Q: The target is restriction endonuclease subunit S from Faecalicatena fissicatena, possibly a single domain of it: RFVELFGDPVINSMGWKKALIGDDCFVTKLAGFEYTQYINYEDSGDVVMVKAQNVKNGKLNRKELSFISNEVSDSLPRSQLAPGDVVMTYVGANIGDVAIIDNEYKYHLAPNVAKIRPDSERYNSIYFMYMLMLLNAYIVKNSADTAKAALGMERIRKLNVFVPPIELQNQFADFVASVDKSK

The starting binder is this nanobody: QVQLQESGGGLEQAGDSLRLSCAASGLSISVFDMGWFRQAPGKEREFVAYILWSGDATYYTNSVKGRFTISRDNAKNTVYLQMNSLKPEDTAVYYCARDRGGDDITSESSYNYWGQGTQVTVSS

Predicted structure:
Amino acid sequence: RFVELFGDPVINSMGWKKALIGDDCFVTKLAGFEYTQYINYEDSGDVVMVKAQNVKNGKLNRKELSFISNEVSDSLPRSQLAPGDVVMTYVGANIGDVAIIDNEYKYHLAPNVAKIRPDSERYNSIYFMYMLMLLNAYIVKNSADTAKAALGMERIRKLNVFVPPIELQNQFADFVASVDKSK
Amino acid sequence: QVQLQESGGGLEQAGDSLRLSCAASGLSISVFDMGWFRQAPGKEREFVAYILWSGDATYYTNSVKGRFTISRDNAKNTVYLQMNSLKPEDTAVYYCARDRGGDDITSESSYNYWGQGTQVTVSS
């Protein structure tokens, strides 16, 4: 699958061009004061809040959703999410969990979740999300480090990623889409 | 190789209009928010205007609201600053910058790529 096309992302076994997330991606979060001042969760509404509990294994877990109105979401445009954005948990026990934003709902960032929007001329979003999943799994599996209680935005921006030809990335994404359709 | 390049600066009289361009090469602006800053002689660089990646929202410092308009053309990898009703106080070197997603759009630390600047001089 991924490793067959791209090699081992931890060691970059196929020698792809490297880049920093901060150089190729727009990385942001919902500011604490914006949450406190403007966000009041509801049990139903126009826009789904993407909370850390909703970020699981590359996909959004849509159990126990919280909502805000379009009016509130539109007043905070820098923390709005678009389809193809990648989100990553950056605080708590599950730091580094990622998911890709789909088009099932309109979505907005909740606290403790970062938005990572990769440059669409260099990355397919599905490829990008899977690369991050594999890098994170390796770090957790092989790390005894103490660094993961909070993953600040600057630390996310300093993560290395790899840039295979976009055509290979698109082939991988097509394969993922064919496997993921309902059975 | 990687750069933002401002152009369109010059010497103008008060009340005139001027349009600045910021062309990106070696990097894309299509998914990034962008900003303009300016630095007057002897002053710190200050925020002027900001535009979302989509173009759907813009923000301005108070002294330029209603006079300046930021816009973008992602197909041309370019951001613009239309400056109308120029005042001598607008005299500065103008810089465009790419926002990396920092919390404060008015802080220089939120931006990781900067142009070299273009001089705008407004005489009374």
């Amino acid at each position: 699958r991924f490793v067959e096309l791209f090699g081992d992302p931890v060691i970059n076994s196929m020698g792809w061009k490297k880049a920093l997330i901060g150089d190729d991606c727009f990385v942001t979060k919902l500011a604490g004061f914006e949450y406190t001042q403007y966000i009041n969760y509801e049990d139903s509404g126009d826009v789904v809040m993407v909370k850390a509990q909703n970020v699981k294994n590359g996909k959004l877990n849509r159990k126990e959703l919280s909502f805000i109105s379009n009016e509130v979401s539109d007043s905070l445009p820098r923390s709005q999410l678009a389809p193809g954005d990648v989100v990553m948990t950056y605080v708590g026990a599950n730091i580094g969990d990622v998911a890709i934003i789909d088009n099932e709902y309109k979505y907005h960032l909740a606290p403790n979740v970062a938005k990572i929007r990769p440059d669409s001329e260099r990355y397919n979003s599905i490829y990008f999300m899977y690369m991050l999943m594999l890098l994170n799994a390796y770090i957790v599996k092989n790390s005894a480090d103490t660094a993961k209680a909070a993953l600040g935005m600057e630390r996310i921006r300093k993560l290395n990623v790899f840039v295979p030809p976009i055509e290979l990335q698109n082939q991988f994404a097509d394969f993922v889409a064919s496997v993921d359709k309902s059975k | 190789q990687v750069q933002l390049q401002e152009s369109g600066g010059g010497l103008e009289q008060a009340g005139d209009s001027l349009r600045l361009s910021c062309a990106a090469s070696g990097l894309s602006i299509s998914v990034f928010d962008m900003g303009w800053f300016r630095q007057a002689p002897g002053k710190e660089r200050e925020f002027v205007a900001y535009i979302l990646w989509s173009g759907d929202a813009t923000y301005y410092t108070n002294s330029v609201k209603g006079r300046f308009t930021i816009s973008r053309d992602n197909a041309k990898n370019t951001v613009y600053l239309q400056m109308n009703s120029l005042k001598p106080e607008d005299t500065a070197v103008y810089y465009c910058a790419r926002d990396r997603g920092g919390d404060d759009i008015t802080s220089e630390s939120s931006y990781n790529y900067w142009g070299q600047g273009t001089q705008v001089t407004v005489s009374s």

Where do they meet?

A: Numbering sequentially along each chain, rather than by an antibody scheme, the site centres on target F26 and R78. Around them lie the target's acidic D23, D119, E121 and E154 and basic K29, R117 and R157. All three of the binder's CDR loops take part. Every structure and outcome here is a computational estimate, and none has been measured.

Q: Binder Y50 in CDR2 hydrogen-bonds to and rests against target R78. Binder D99 in CDR3 forms a salt bridge with that arginine and touches target F26. What would you expect Y50->L with D99->Y to do to binding?

A: Probably weaken it greatly. No reliable pose emerges, so the new contacts are unknown. Both swaps remove a polar partner of the arginine, which may explain the loss.

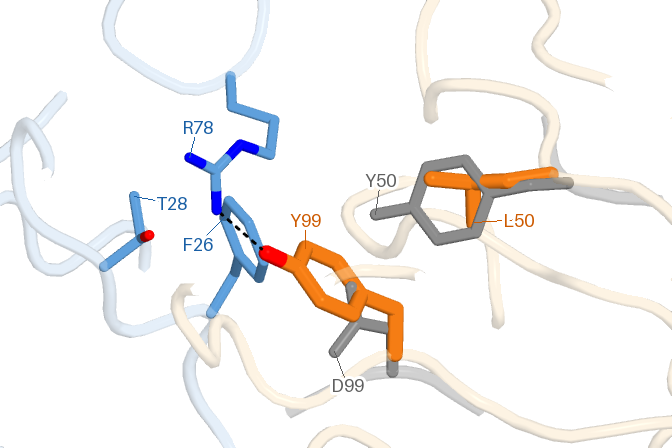
Binder D99->Y and Y50->L near target F26, T28 and R78, with old side chains gray, new ones orange and target residues blue. Here and below, any dashes link polar atoms that lie close in one sampled model; the description keeps to bonds found in a majority of the models.

Q: Should I prioritize D99->R with Y113->N? Besides that salt-bridging aspartate, it replaces a CDR3 tyrosine that grazes target D23.

A: No, predicted binding falls sharply, and the binder cannot be placed with confidence. Reversing the charge beside target R78 plausibly turns attraction into repulsion.

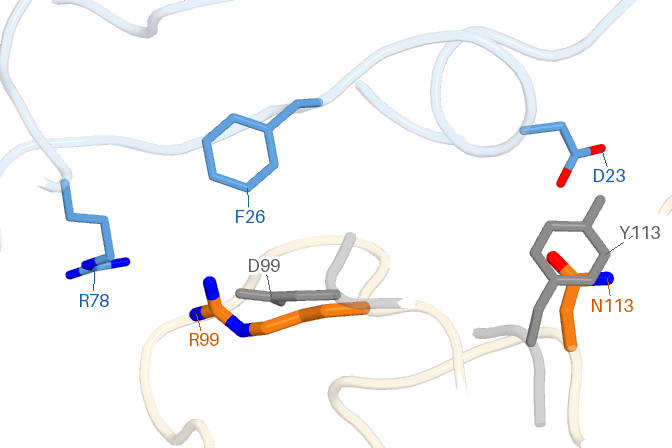
Binder D99->R and Y113->N near target D23, F26 and R78.

Q: In CDR3, R98 hydrogen-bonds to the backbone of target D23, and the backbone of binder G101 bonds to target T28 and R157. How do R98->S and G101->K affect recognition?

A: Predicted recognition suffers badly, leaving no trustworthy pose. Serine may be too short to keep the bond, and lysine may crowd a place where glycine fits closely.

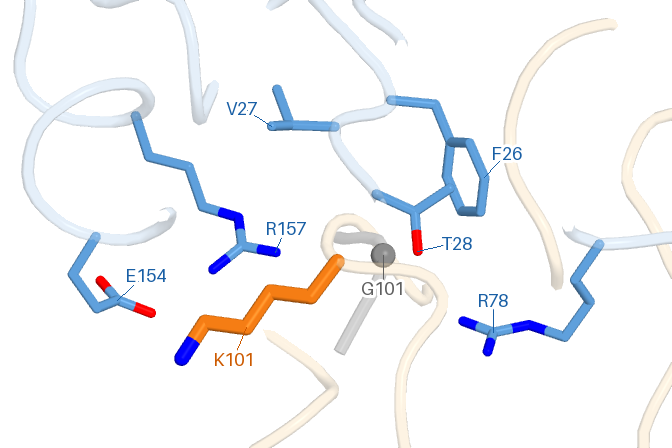
Binder G101->K, laid onto the earlier pose, near target T28, R78 and R157.

Q: Binder I105 in CDR3 leans on target R78, the partner of binder D99. Is D99->I with I105->L better, worse or a tie?

A: Far worse in the prediction, with no dependable placement. Leucine resembles isoleucine, so the lost negative charge is the likelier cause, though the pair cannot prove it.

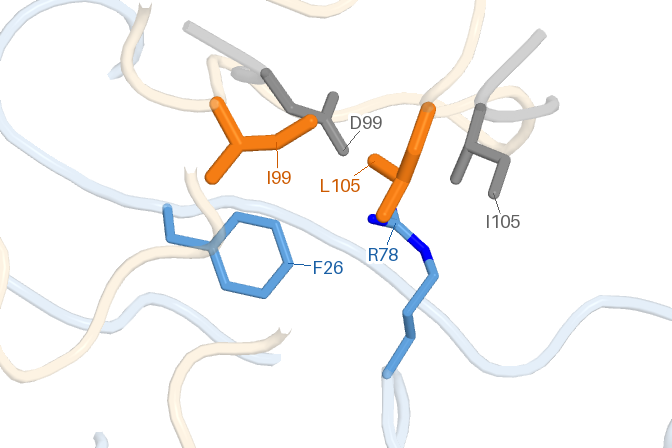
Binder D99->I and I105->L near target F26 and R78.

Q: Binder R100 forms a salt bridge with target E154, makes backbone hydrogen bonds to target V27 and R157, and lies against the latter despite their like charges. How does R100->V, together with D99->I, rank against the running best?

A: The running best, still the starting design, is predicted to bind much more strongly. Binder I99 still touches target F26, and binder V100 stays against target R157, but both salt bridges vanish. So do the bond to target V27 and those from binder G101. Hydrophobic contact apparently cannot replace this polar network.

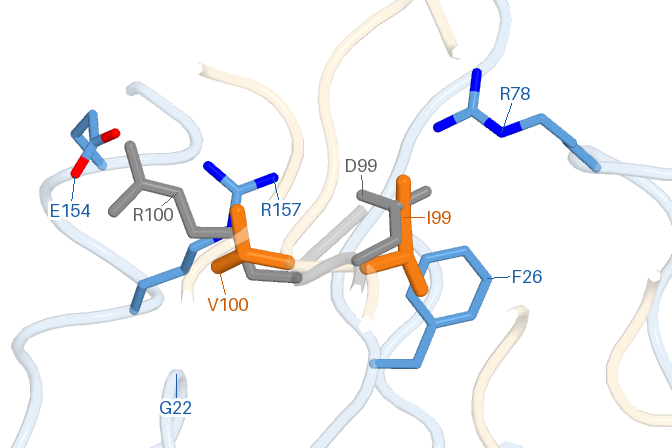
Binder R100->V and D99->I near target F26, R78, E154 and R157.

Q: Binder F32 in CDR1 lies across target D24, C25 and F26, binder L52 in CDR2 touches target P77, and binder G101 supplies those backbone bonds. Is binding impaired by F32->W, L52->F and G101->L?

A: Yes, severely, according to the prediction, and the pose is uncertain. All three side chains grow, so crowding is plausible, but none can be singled out.

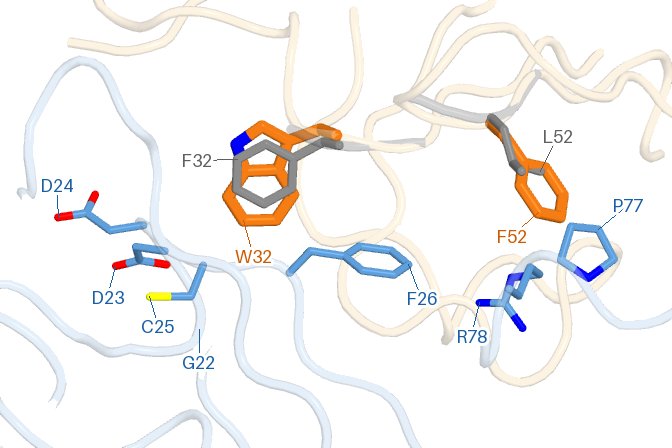
Binder F32->W and L52->F, laid onto the earlier pose, near target D24, C25, F26 and P77.

Q: Binder S54 in CDR2 has no stable contact, while N112 in CDR3 hydrogen-bonds to the backbone of target G22. What should S54->L with N112->S do to binding?

A: Probably strengthen it, and this candidate becomes the running best. Neither new residue consistently touches the target, so the contacts do not explain the predicted gain.

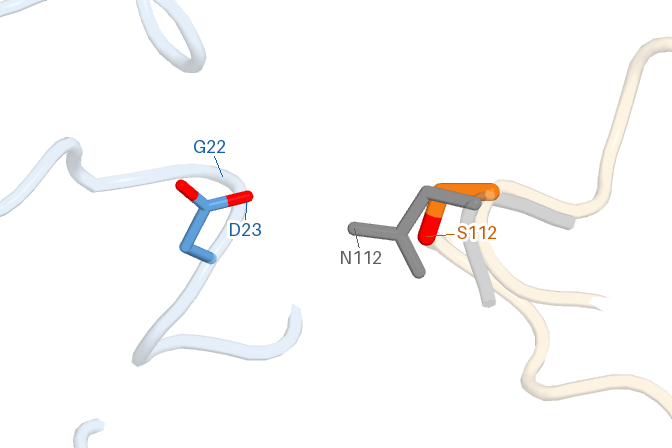
Binder N112->S near target G22 and D23.

Q: Now binder D33 in CDR1 touches target F26, binder L52 touches target P77, and binder S110 in CDR3 has no lasting partner. Is D33->P with L52->S and S110->D worth prioritizing?

A: Yes, predicted binding rises, and all three carry forward. Proline keeps the contact with target F26, while serine lets go of target P77. Binder D110 gains a salt bridge to target R78, and the binder's G101 backbone bonds to it too, though binder R100 stops packing against target R157. The added charge pair may drive the gain, perhaps helped by removing an acid from beside an aromatic ring.

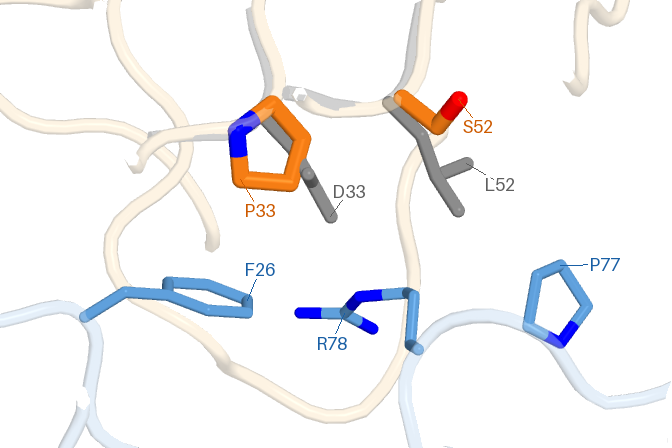
Binder D33->P and L52->S near target F26, P77 and R78.

Q: Binder W53 in CDR2 sits against target A82 and R117, and binder I105 against target R78. What happens to recognition with W53->Q and I105->V?

A: It is predicted to suffer. Glutamine hydrogen-bonds to target R117, and valine still reaches target R78. CDR1 gains contacts with target D119 and E121, but binder V31, Y50 and A57 lose packing against target R117, R78 and P77, respectively. A hydrogen bond may be poor compensation for tryptophan's broad ring.

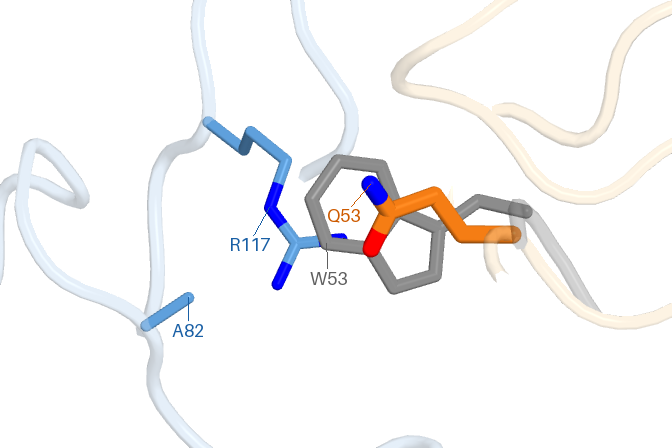
Binder W53->Q near target A82 and R117.

Q: D99->L with R100->W replaces the binder's salt-bridge partners for target R78 and E154. Better, worse or tie?

A: Much worse, as modelled. Leucine touches target F26 and tryptophan lies against target R157, but both bridges go. Target R78 gains a bridge from binder D103 while losing contacts from binder Y50, G101 and I105. Again, bulk seems no substitute for matched charges.

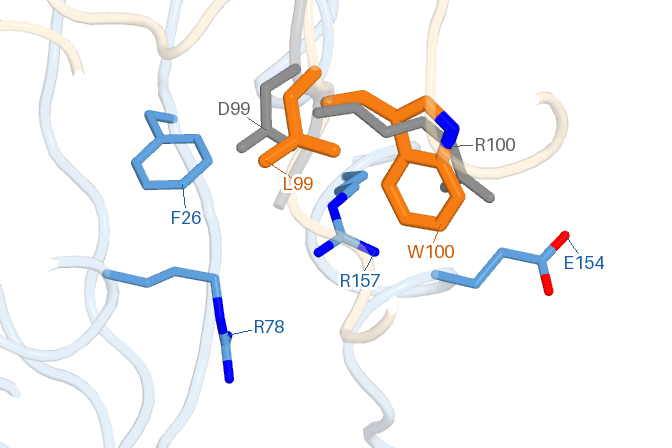
Binder R100->W and D99->L near target F26, R78, E154 and R157.

Q: Binder Y113 now hydrogen-bonds to target D23, binder W53 covers target A82 and R117, and binder D99 pairs with target R78. Which binds more strongly, the running best or a candidate with W53->D, D99->W and Y113->N?

A: The running best, by a wide predicted margin. The candidate has no convincing pose, possibly because it gives up two contacting rings and a salt bridge at once.

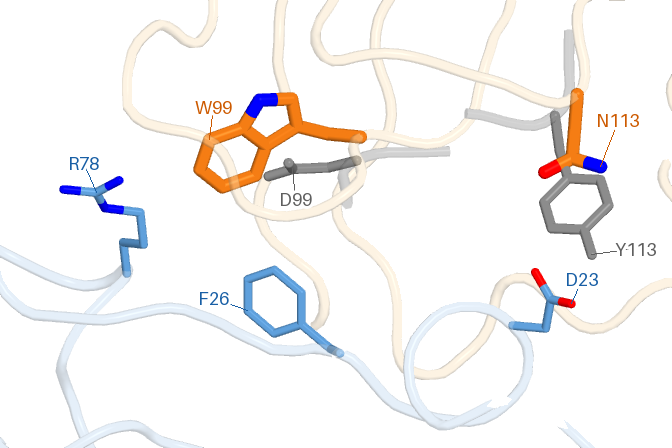
Binder D99->W and Y113->N near target D23, F26 and R78.

Q: In CDR1, S30 makes no consistent contact and P33 touches target F26. Do S30->R and P33->F impair binding?

A: Not at all; predicted binding is enhanced, making this the running best. Binder R30 forms salt bridges with target D119 and E121, and binder F33 spreads across target F26, P77 and R78. Elsewhere, binder R98 gains a bond to the target G22 backbone, while binder Y50, D99 and G101 give up some contact. Both swaps plausibly help, one by matching an acidic patch and the other by covering more surface.

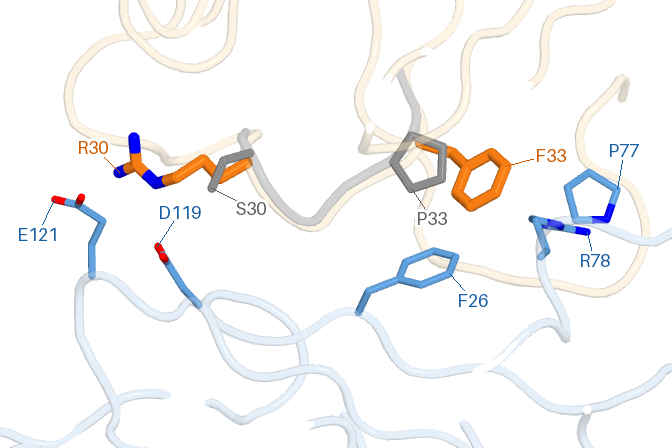
Binder P33->F and S30->R near target F26, P77, R78, D119 and E121.

Q: The binder's backbone bonds to target T28 and R157 through G101, and to target R78 through G102. What do you expect from G101->N with G102->Q?

A: Probably much weaker binding, with no pose worth interpreting. Glycine permits tight turns and close approach, which this loop may need even when the replacements are polar.

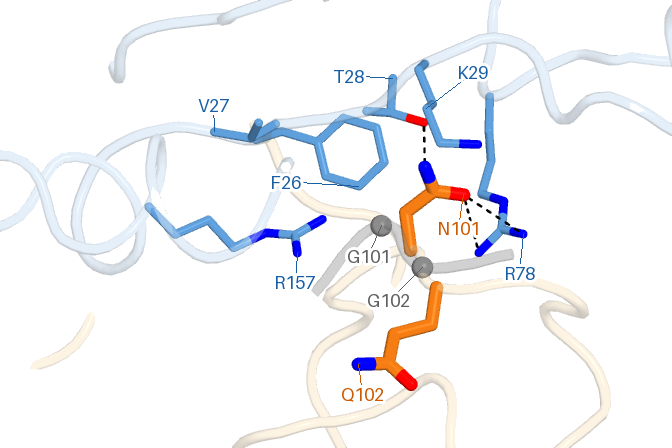
Binder G101->N and G102->Q near target T28, K29, R78 and R157.

Q: Should I favor R30->Y, G102->P and Y113->F? The old residues engage, in order, the target's D119 and E121 pair, its R78 and its D23.

A: No, expected binding drops steeply, and the placement is unreliable. Tyrosine lacks the charge, proline constrains the backbone and phenylalanine lacks the hydroxyl, so any could contribute.

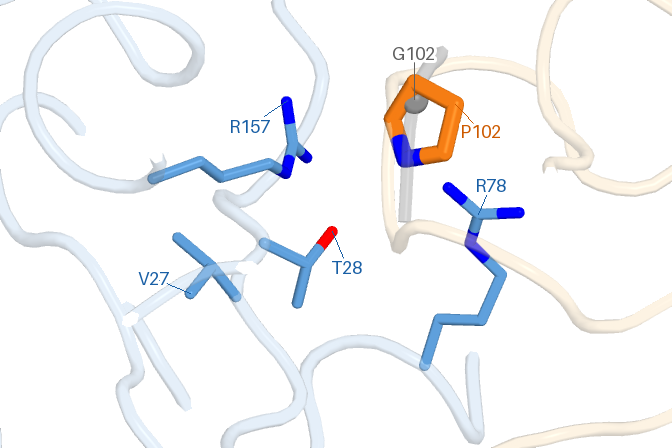
Binder G102->P near target V27, T28, R78 and R157.

Q: Binder F32 covers target D24 through F26, and binder R100 pairs with target E154 close to target R157. How does recognition respond to F32->S with R100->D?

A: It suffers greatly in the prediction. Serine only brushes target F26. Aspartate keeps contact with target R157 but cannot pair with target E154, and binder D110 loses its bridge to target R78. Any relief from separating two arginines seems outweighed by the lost packing and salt bridges.

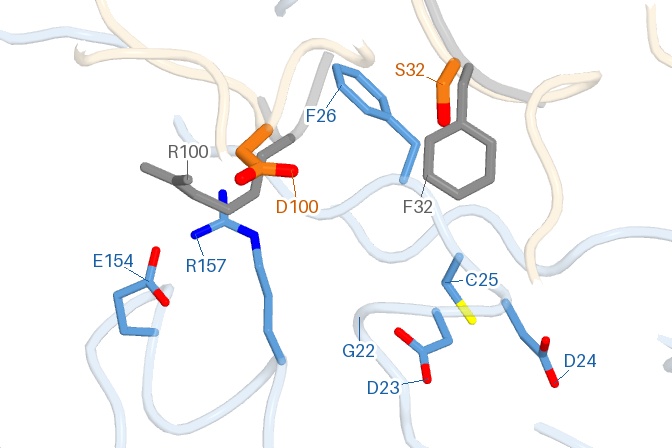
Binder R100->D and F32->S near target D24, C25, F26, E154 and R157.

Q: Binder V31 in CDR1 nestles against target R117, P118 and D119. How would you tag V31->E combined with R100->K, at the position bridging to target E154?

A: Far worse, computationally, with no credible pose. Glutamate may be repelled by target D119, and lysine may lack arginine's reach despite keeping its charge.

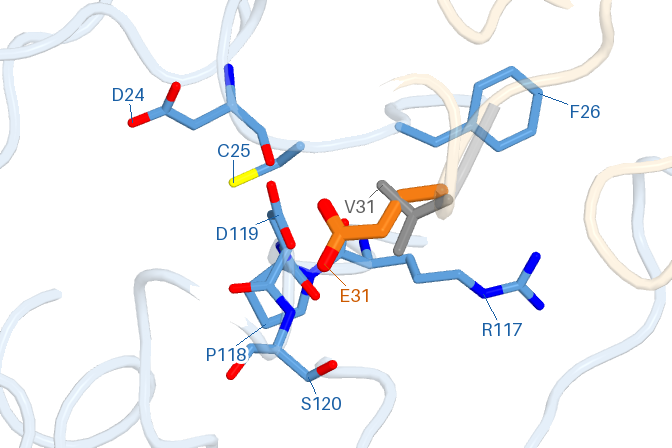
Binder V31->E, laid onto the earlier pose, near target R117, P118 and D119.

Q: Binder R30 bridges target D119 and E121, and binder I105 touches target R78. Rank R30->Y with I105->V against the running best.

A: The running best is predicted to bind far more strongly. Valine retains its contact, but tyrosine merely skims target S120. The salt bridges disappear, along with hydrogen bonds from binder S28 to target D119 and binder R98 to target G22. Losing the arginine looks the likelier cause, although I105->V appears in another losing candidate and may contribute.

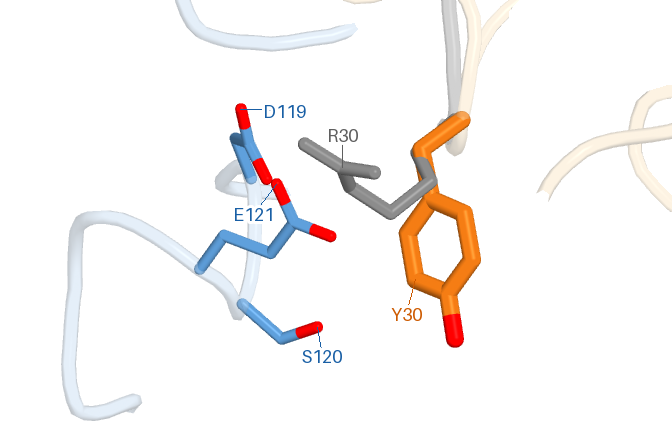
Binder R30->Y near target D119, S120 and E121.

Q: Which design is best overall?

A: The one carrying S30->R, D33->F by way of proline, L52->S, S54->L, S110->D and N112->S. It is predicted to be far better than the start, with a confidently modelled interface: QVQLQESGGGLEQAGDSLRLSCAASGLSIRVFFMGWFRQAPGKEREFVAYISWLGDATYYTNSVKGRFTISRDNAKNTVYLQMNSLKPEDTAVYYCARDRGGDDITSESDYSYWGQGTQVTVSS

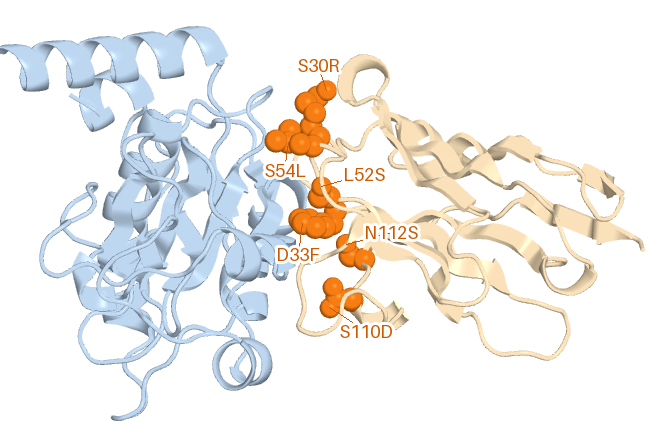
The final complex, with the target pale blue, the binder pale orange and side chains that differ from the start as orange spheres.

Q: What does this target want from a binder?

A: The swaps all come in groups, so individual preferences are inferences. The predictions favor matched charges: binder D99 and D110 around target R78, binder R30 at target D119 and E121, and binder R100 at target E154. They favor aromatic rings at binder 32 and 33 around target F26, with binder W53 and the small, nonpolar V31 against target R117. They also favor glycines at binder 101 and 102, whose backbone bonds to target T28, R157 and R78.

They disfavor trading those charges for hydrophobic or oppositely charged side chains, shrinking binder F32 or W53, placing an acid at binder 31, and adding side chains to the glycine pair.